Changing a minibinder against a lipocalin-like protein

The target is a lipocalin-like domain-containing protein from Methylocystaceae.

Target sequence: MFASHRACVSEIERQYADDQRRIAEKTVEADGSSRETSLETSGIERTGTNDVRYQATIWYHHGRVRTDLGKIETSHSFETRLQECKGAMLHMSGETGYTLSTFEPWKKSAP

Starting binder, the first template: MSEAERVKAILLRELREAREGLRELLAEGRMPGPTRNLIEEIEWMIDYVEGSEEISEESAENILNDVRFVAKFLEVMRRLKGLKDV

Modelled complex:
């Protein structure tokens, strides 16, 4: 519990700013490796007199060239959070997902 | 039906379902970069499965892991849409 509703909302504002700083446009290296970070948010929403809500989904994509395996590894992950200030009480929930794919895109068949 | 044909049928069904869900998400304009990236990867897997006589156990498991990830991502994104609608 925070000292006040305003203090609780300030924490959500801090998290929103942190989420914005995590965005990264897709970059591709000379070897074909790549990465990207994307964000979708509700923004900070007032849902009542003492009720503020913020939700965010952050997506991560990494492509890594594995010359030791002759393959490209692609990872995808997401992190989602719902944060609510009900008065001075911050409620938080969230989920994550992750997958790693290894695929030989220049070949039609797999061993 | 051979075991190889059964495996391909299962994989293609799952892949096509995942593609449809991602296409719906893309049509809504939600996270278009990541969603397009997943669609491209799913389409590569469909081409791979359709063009293969037989799918190795390792490849099938990799494909199903990606399908499960897409299913979870779609579930989460649809739930968050519901929260915005409330």

All structures and binding changes here are computed predictions, unconfirmed by measurement.

Bearing F to L at position 69 and K to N at position 72, both in helix 3, the binder is predicted to bind far less strongly. In the template, F69 lies against target W59, H76, S77, F78, G97, Y98 and T99, and K72 rests on target F78. The new design cannot be placed reliably, so its contacts are unknown.

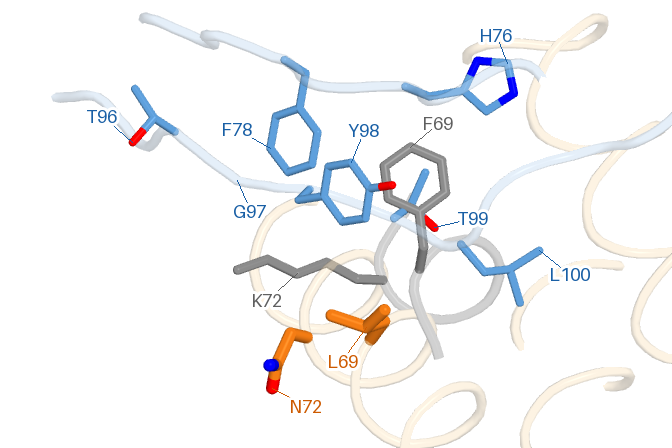
F to L at 69 and K to N at 72, with old side chains gray, new ones orange, and target residues including H76, F78 and Y98 blue. Dashes in these pictures mark polar contacts in a single prediction; the discussion ignores those that don't recur across predictions.

F to V at position 69, alone, likely disfavors complex formation strongly. Again no dependable pose emerges. A small, branched valine probably cannot cover the strand surface that the flat ring spans.

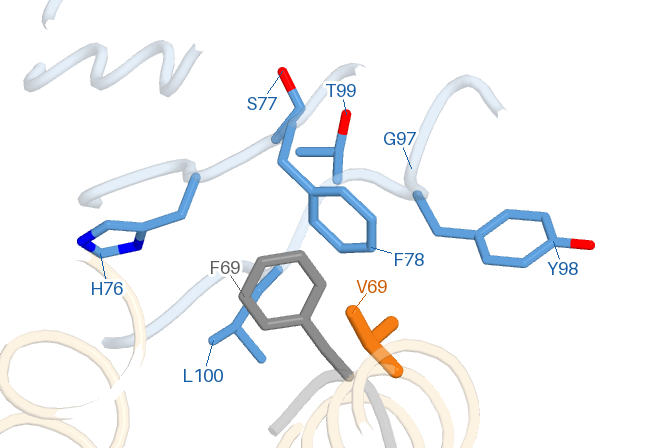
F to V at 69, with target H76, F78 and T99.

After N to S at position 37, S to T at position 59 and K to R at position 84, predicted binding is better than the template's. Position 37 gives up a hydrogen bond to target E36, while loop residue 84 still only grazes the target. T59, one methyl group larger than serine, now reaches target F103, and binder W44 meets target W106. These nonpolar contacts may explain the gain, though no change is isolated. This design becomes the template.

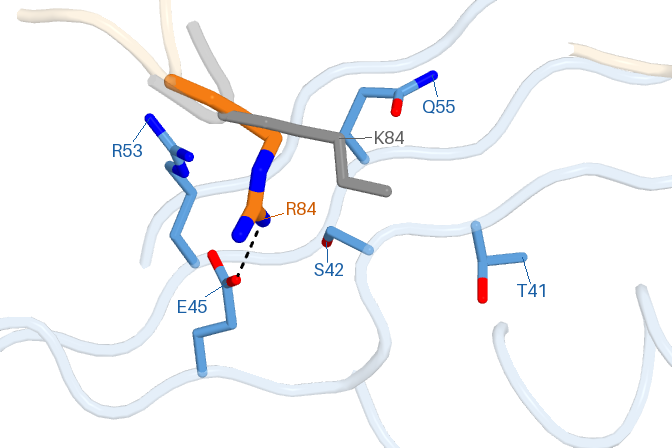
K to R at 84, with target S42, R53 and Q55.

With P to M at position 34, N to T at position 62 and L to Y at position 80, the binder is expected to bind less strongly. M34 in helix 2 adds target E36 and H61 to proline's contacts, T62 trades target F103 for a hydrogen bond to the target T102 backbone, and Y80 keeps leucine's partners. Among other shifts, binder F73 leaves target F78. Extra contacts need not make a better design.

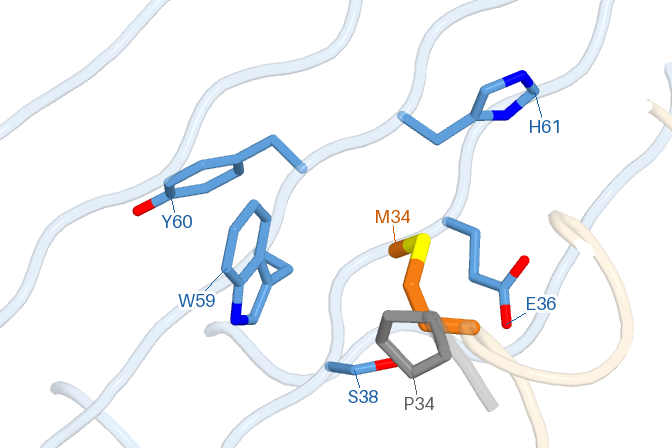
P to M at 34, with target E36, S38 and W59.

Together, K to R at position 72, F to V at position 73 and L to F at position 80 likely disfavor complex formation. All three keep their partners, while R72 adds a salt bridge to target E95 and V73 touches target W59. The contacts do not explain the decline.

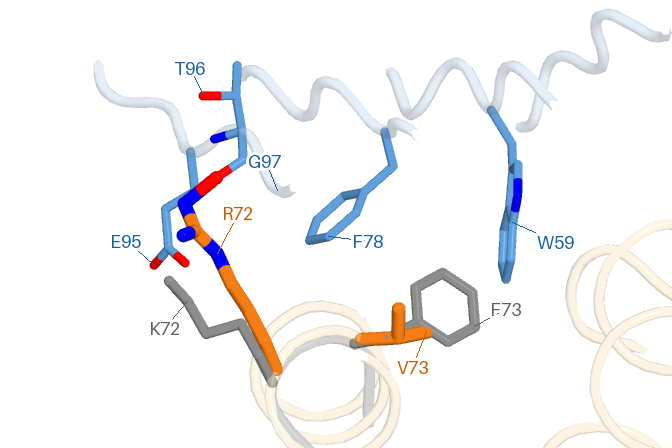
K to R at 72 and F to V at 73, with target W59, F78 and E95.

After N to Q at position 62 and D to F at position 66, modelled binding is better than the template's. Q62 stays against target F103. D66 hydrogen-bonds to target T99 and S101, whereas F66 only brushes target H76 and T99. Removing a charge that is costly to shield from water may help, but either change could be responsible. Both enter the template.

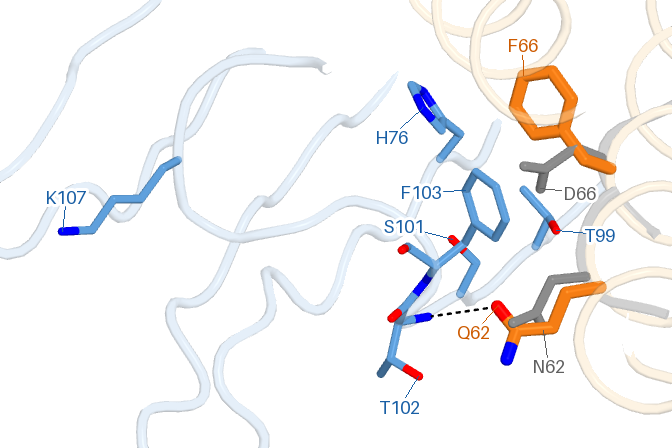
N to Q at 62 and D to F at 66, with target T99, S101 and F103.

Bearing F to H at position 66, R to H at position 79 and L to M at position 83, the binder is predicted to bind much less strongly. H66 hydrogen-bonds to target S101, and M83 exchanges a backbone hydrogen bond to target R53 for packing against target R53 and L82. Position 79 loses its salt bridge to target E95, a plausible cost of the shorter, mostly neutral histidine.

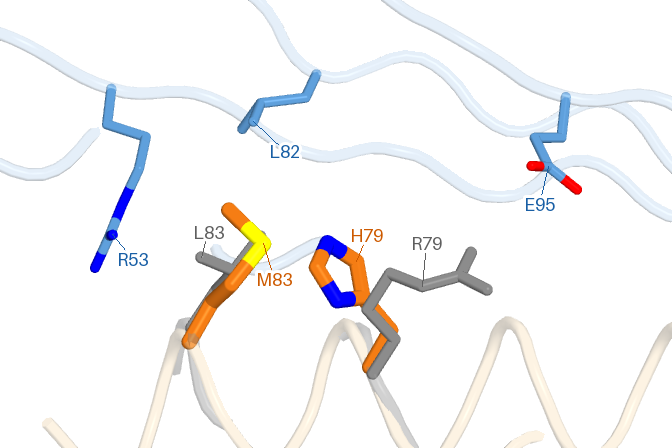
R to H at 79 and L to M at 83, with target R53, L82 and E95.

Combining N to T at position 65, F to M at position 69 and V to N at position 76 likely disfavors complex formation strongly. Position 65 remains marginal, and N76 hydrogen-bonds to target E95. M69 loses target S77, G97 and Y98, suggesting that a flexible chain replaces the ring poorly.

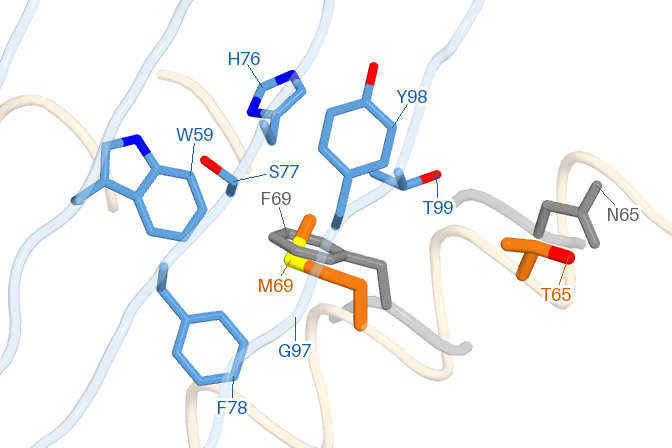
N to T at 65 and F to M at 69, with target H76, F78 and T99.

After W to M at position 44, F to Y at position 73 and M to Y at position 77, predicted binding is far worse than the template's. W44 covers target F103, E104 and P105, but M44 makes no lasting contact, and neither does Y77. Y73 loses target F78, and binder M31 loses target S38, L39 and T57. Packing lost at several sites probably adds up.

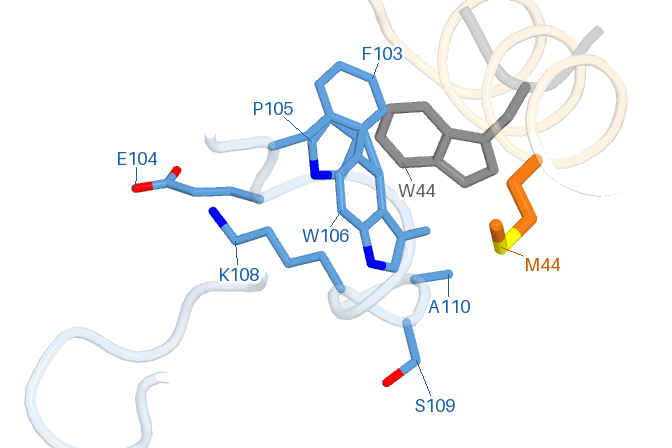
W to M at 44, with target F103, E104 and P105.

With P to E at position 34 and F to E at position 69, the binder is expected to bind far less strongly. No reliable complex is found. Both original residues touch target W59, and burying carboxylates near that ring is probably costly.

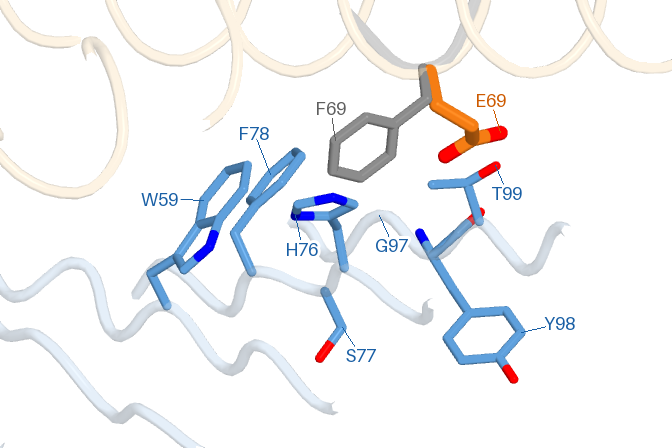
F to E at 69, overlaid on the template's pose, with target W59, H76 and F78.

The changes L to A at position 38, D to G at position 47 and F to V at position 69 likely disfavor complex formation strongly. The pose is uncertain. Alanine shortens a side chain that meets target W59 and H76, and glycine may loosen helix 2, although D47 has no stable target partner. Valine at 69 may suffice, given its earlier effect alone.

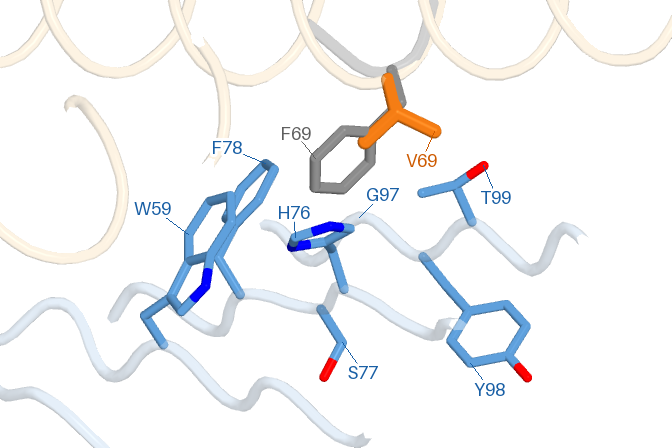
F to V at 69, overlaid on the template's pose, with target W59, F78 and Y98.

After F to I at position 69, computed binding is far worse than the template's. The binder again has no trustworthy placement. Isoleucine is thoroughly hydrophobic, so this site appears to depend on shape as well.

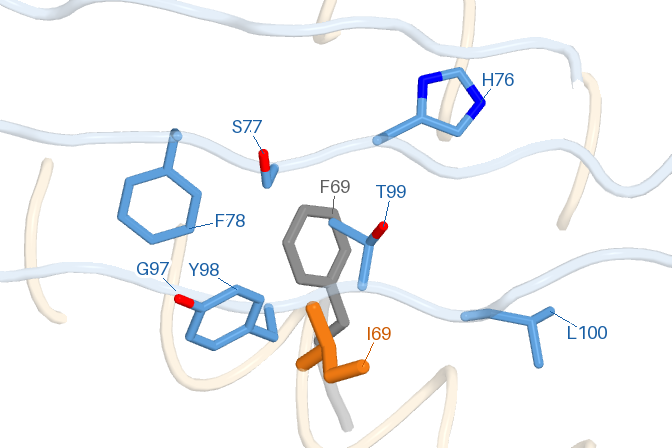
F to I at 69, with target H76, G97 and Y98.

Bearing F to W at position 73, L to N at position 80 and R to K at position 84, the binder is predicted to bind with about unchanged strength. W73 reaches target T57 as binder M31 loses it, N80 hydrogen-bonds to target T57 and T80, and K84 drops arginine's faint contacts. Gains and losses may cancel, and the template stays.

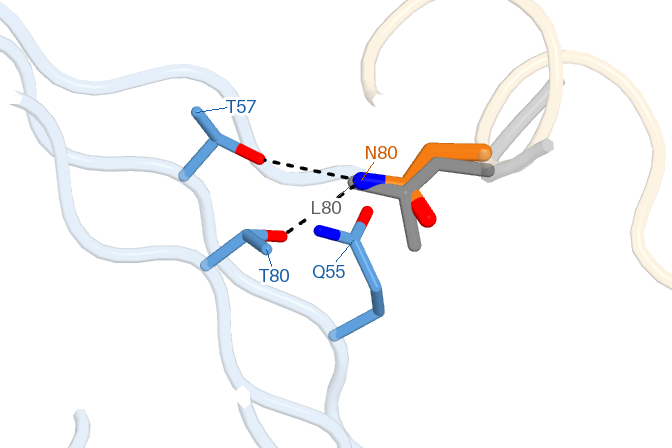
L to N at 80, with target Q55, T57 and T80.

Q to I at position 62 likely disfavors complex formation. Both residues lie against target F103, so the contacts offer no clear reason. Glutamine's flexibility and polar tip may suit this spot better than a branched hydrocarbon.

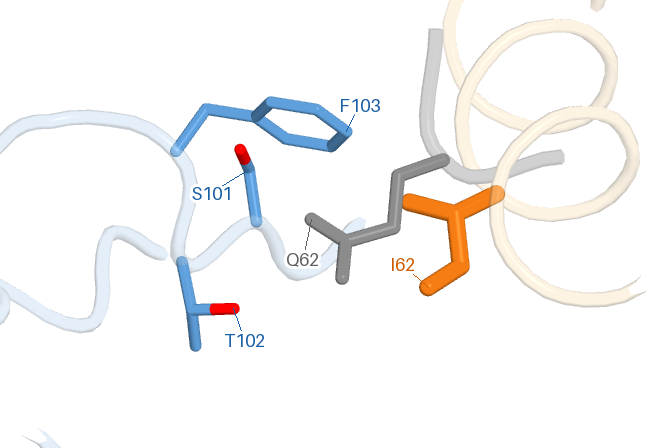
Q to I at 62, with target S101, T102 and F103.

After L to N at position 80 alone, predicted binding is better than the template's. Leucine rests on target Q55 and T80. Asparagine keeps the first contact and hydrogen-bonds to target T57 and T80, so a small amide seems to match this polar patch. Binder L83 also gains target Q55, and binder R84 gains target E40. This design becomes the template, and it suggests that the earlier companion changes at 73 and 84 together masked a benefit.

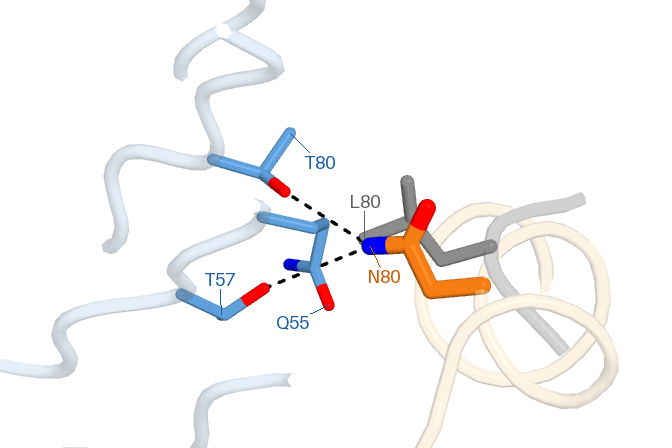
L to N at 80, beside target Q55, T57 and T80.

With E to D at position 41, W to I at position 44 and Q to N at position 62, the binder is predicted, with some doubt, to bind less strongly. D41 keeps a hydrogen bond to target H76 but loses one to target S101, and N62 loses the bond that Q62 now makes to the target T102 backbone. I44 touches target W106 instead of F103. The shorter side chains may lack reach.

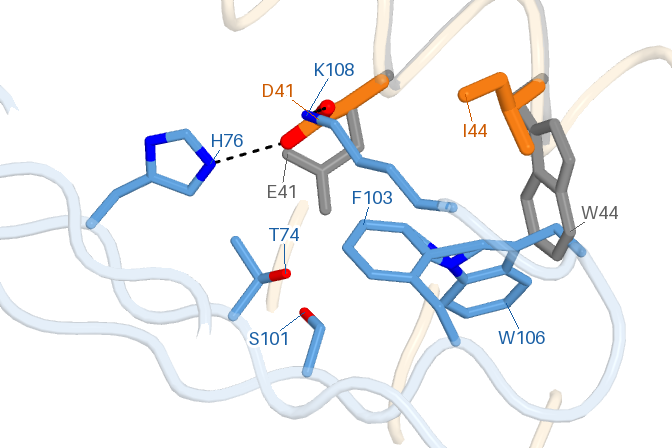
E to D at 41 and W to I at 44, with target H76, S101, F103 and W106.

F to I at position 69, made on the template carrying N80, likely disfavors complex formation. This time there is a pose to inspect: I69 retains target Y98 and T99 but loses target H76, S77, F78 and G97. This supports the idea that the ring bridges the two strands.

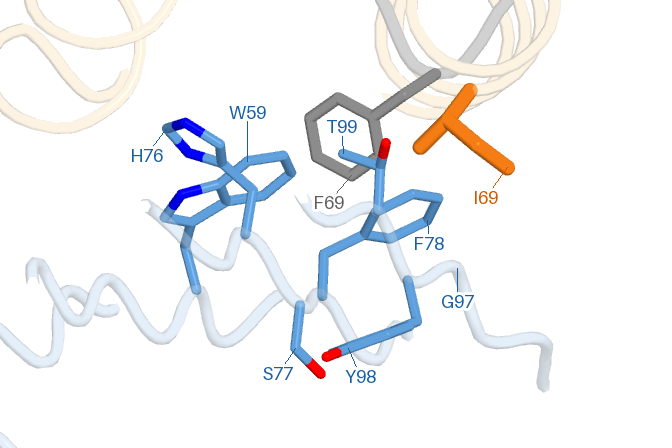
F to I at 69, with target H76, F78, Y98 and T99.

The best design overall carries S37, T59, Q62, F66, N80 and R84, and is predicted to bind far better than the starting binder.

Final sequence: MSEAERVKAILLRELREAREGLRELLAEGRMPGPTRSLIEEIEWMIDYVEGSEEISEETAEQILNFVRFVAKFLEVMRRNKGLRDV

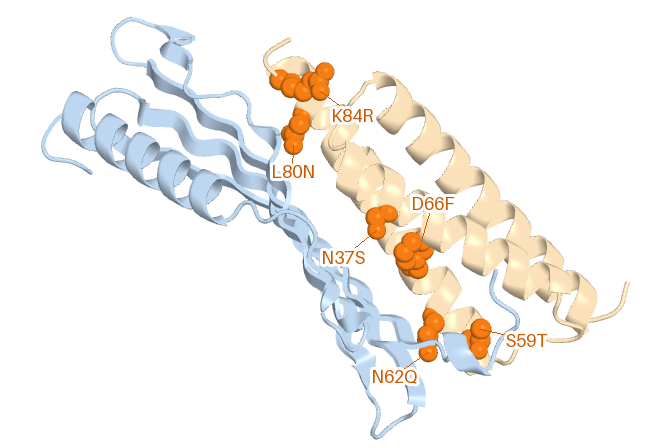
The whole final complex, with the target pale blue, the binder pale orange and side chains that differ from the start as orange spheres.

The predictions favor, above all, phenylalanine at binder position 69, lying across target H76 to F78 and G97 to T99. Every design that replaces it, with leucine, valine, isoleucine, methionine or glutamate, fares worse, though only valine and isoleucine are tested alone. Binder K72, F73 and V76 extend the packing around target F78. Binder M31 and P34 cover target S38, binder L38 meets target H76, and binder W44 and M45 meet target F103.

Around this core, the predictions favor polar side chains of suitable length. The clearest cases are asparagine at 80, facing target T57 and T80, and glutamine over isoleucine at 62. Combined changes lend weaker support to phenylalanine over aspartate at 66, glutamate at 41 for target H76 and S101, and arginine at 79 for target E95. The best design also pairs binder R30 and R84 with target E40. The models argue against removing the ring at 69 and, more tentatively, against shortening residues 41, 44, 62 and 79 or placing a bulky aromatic at 80.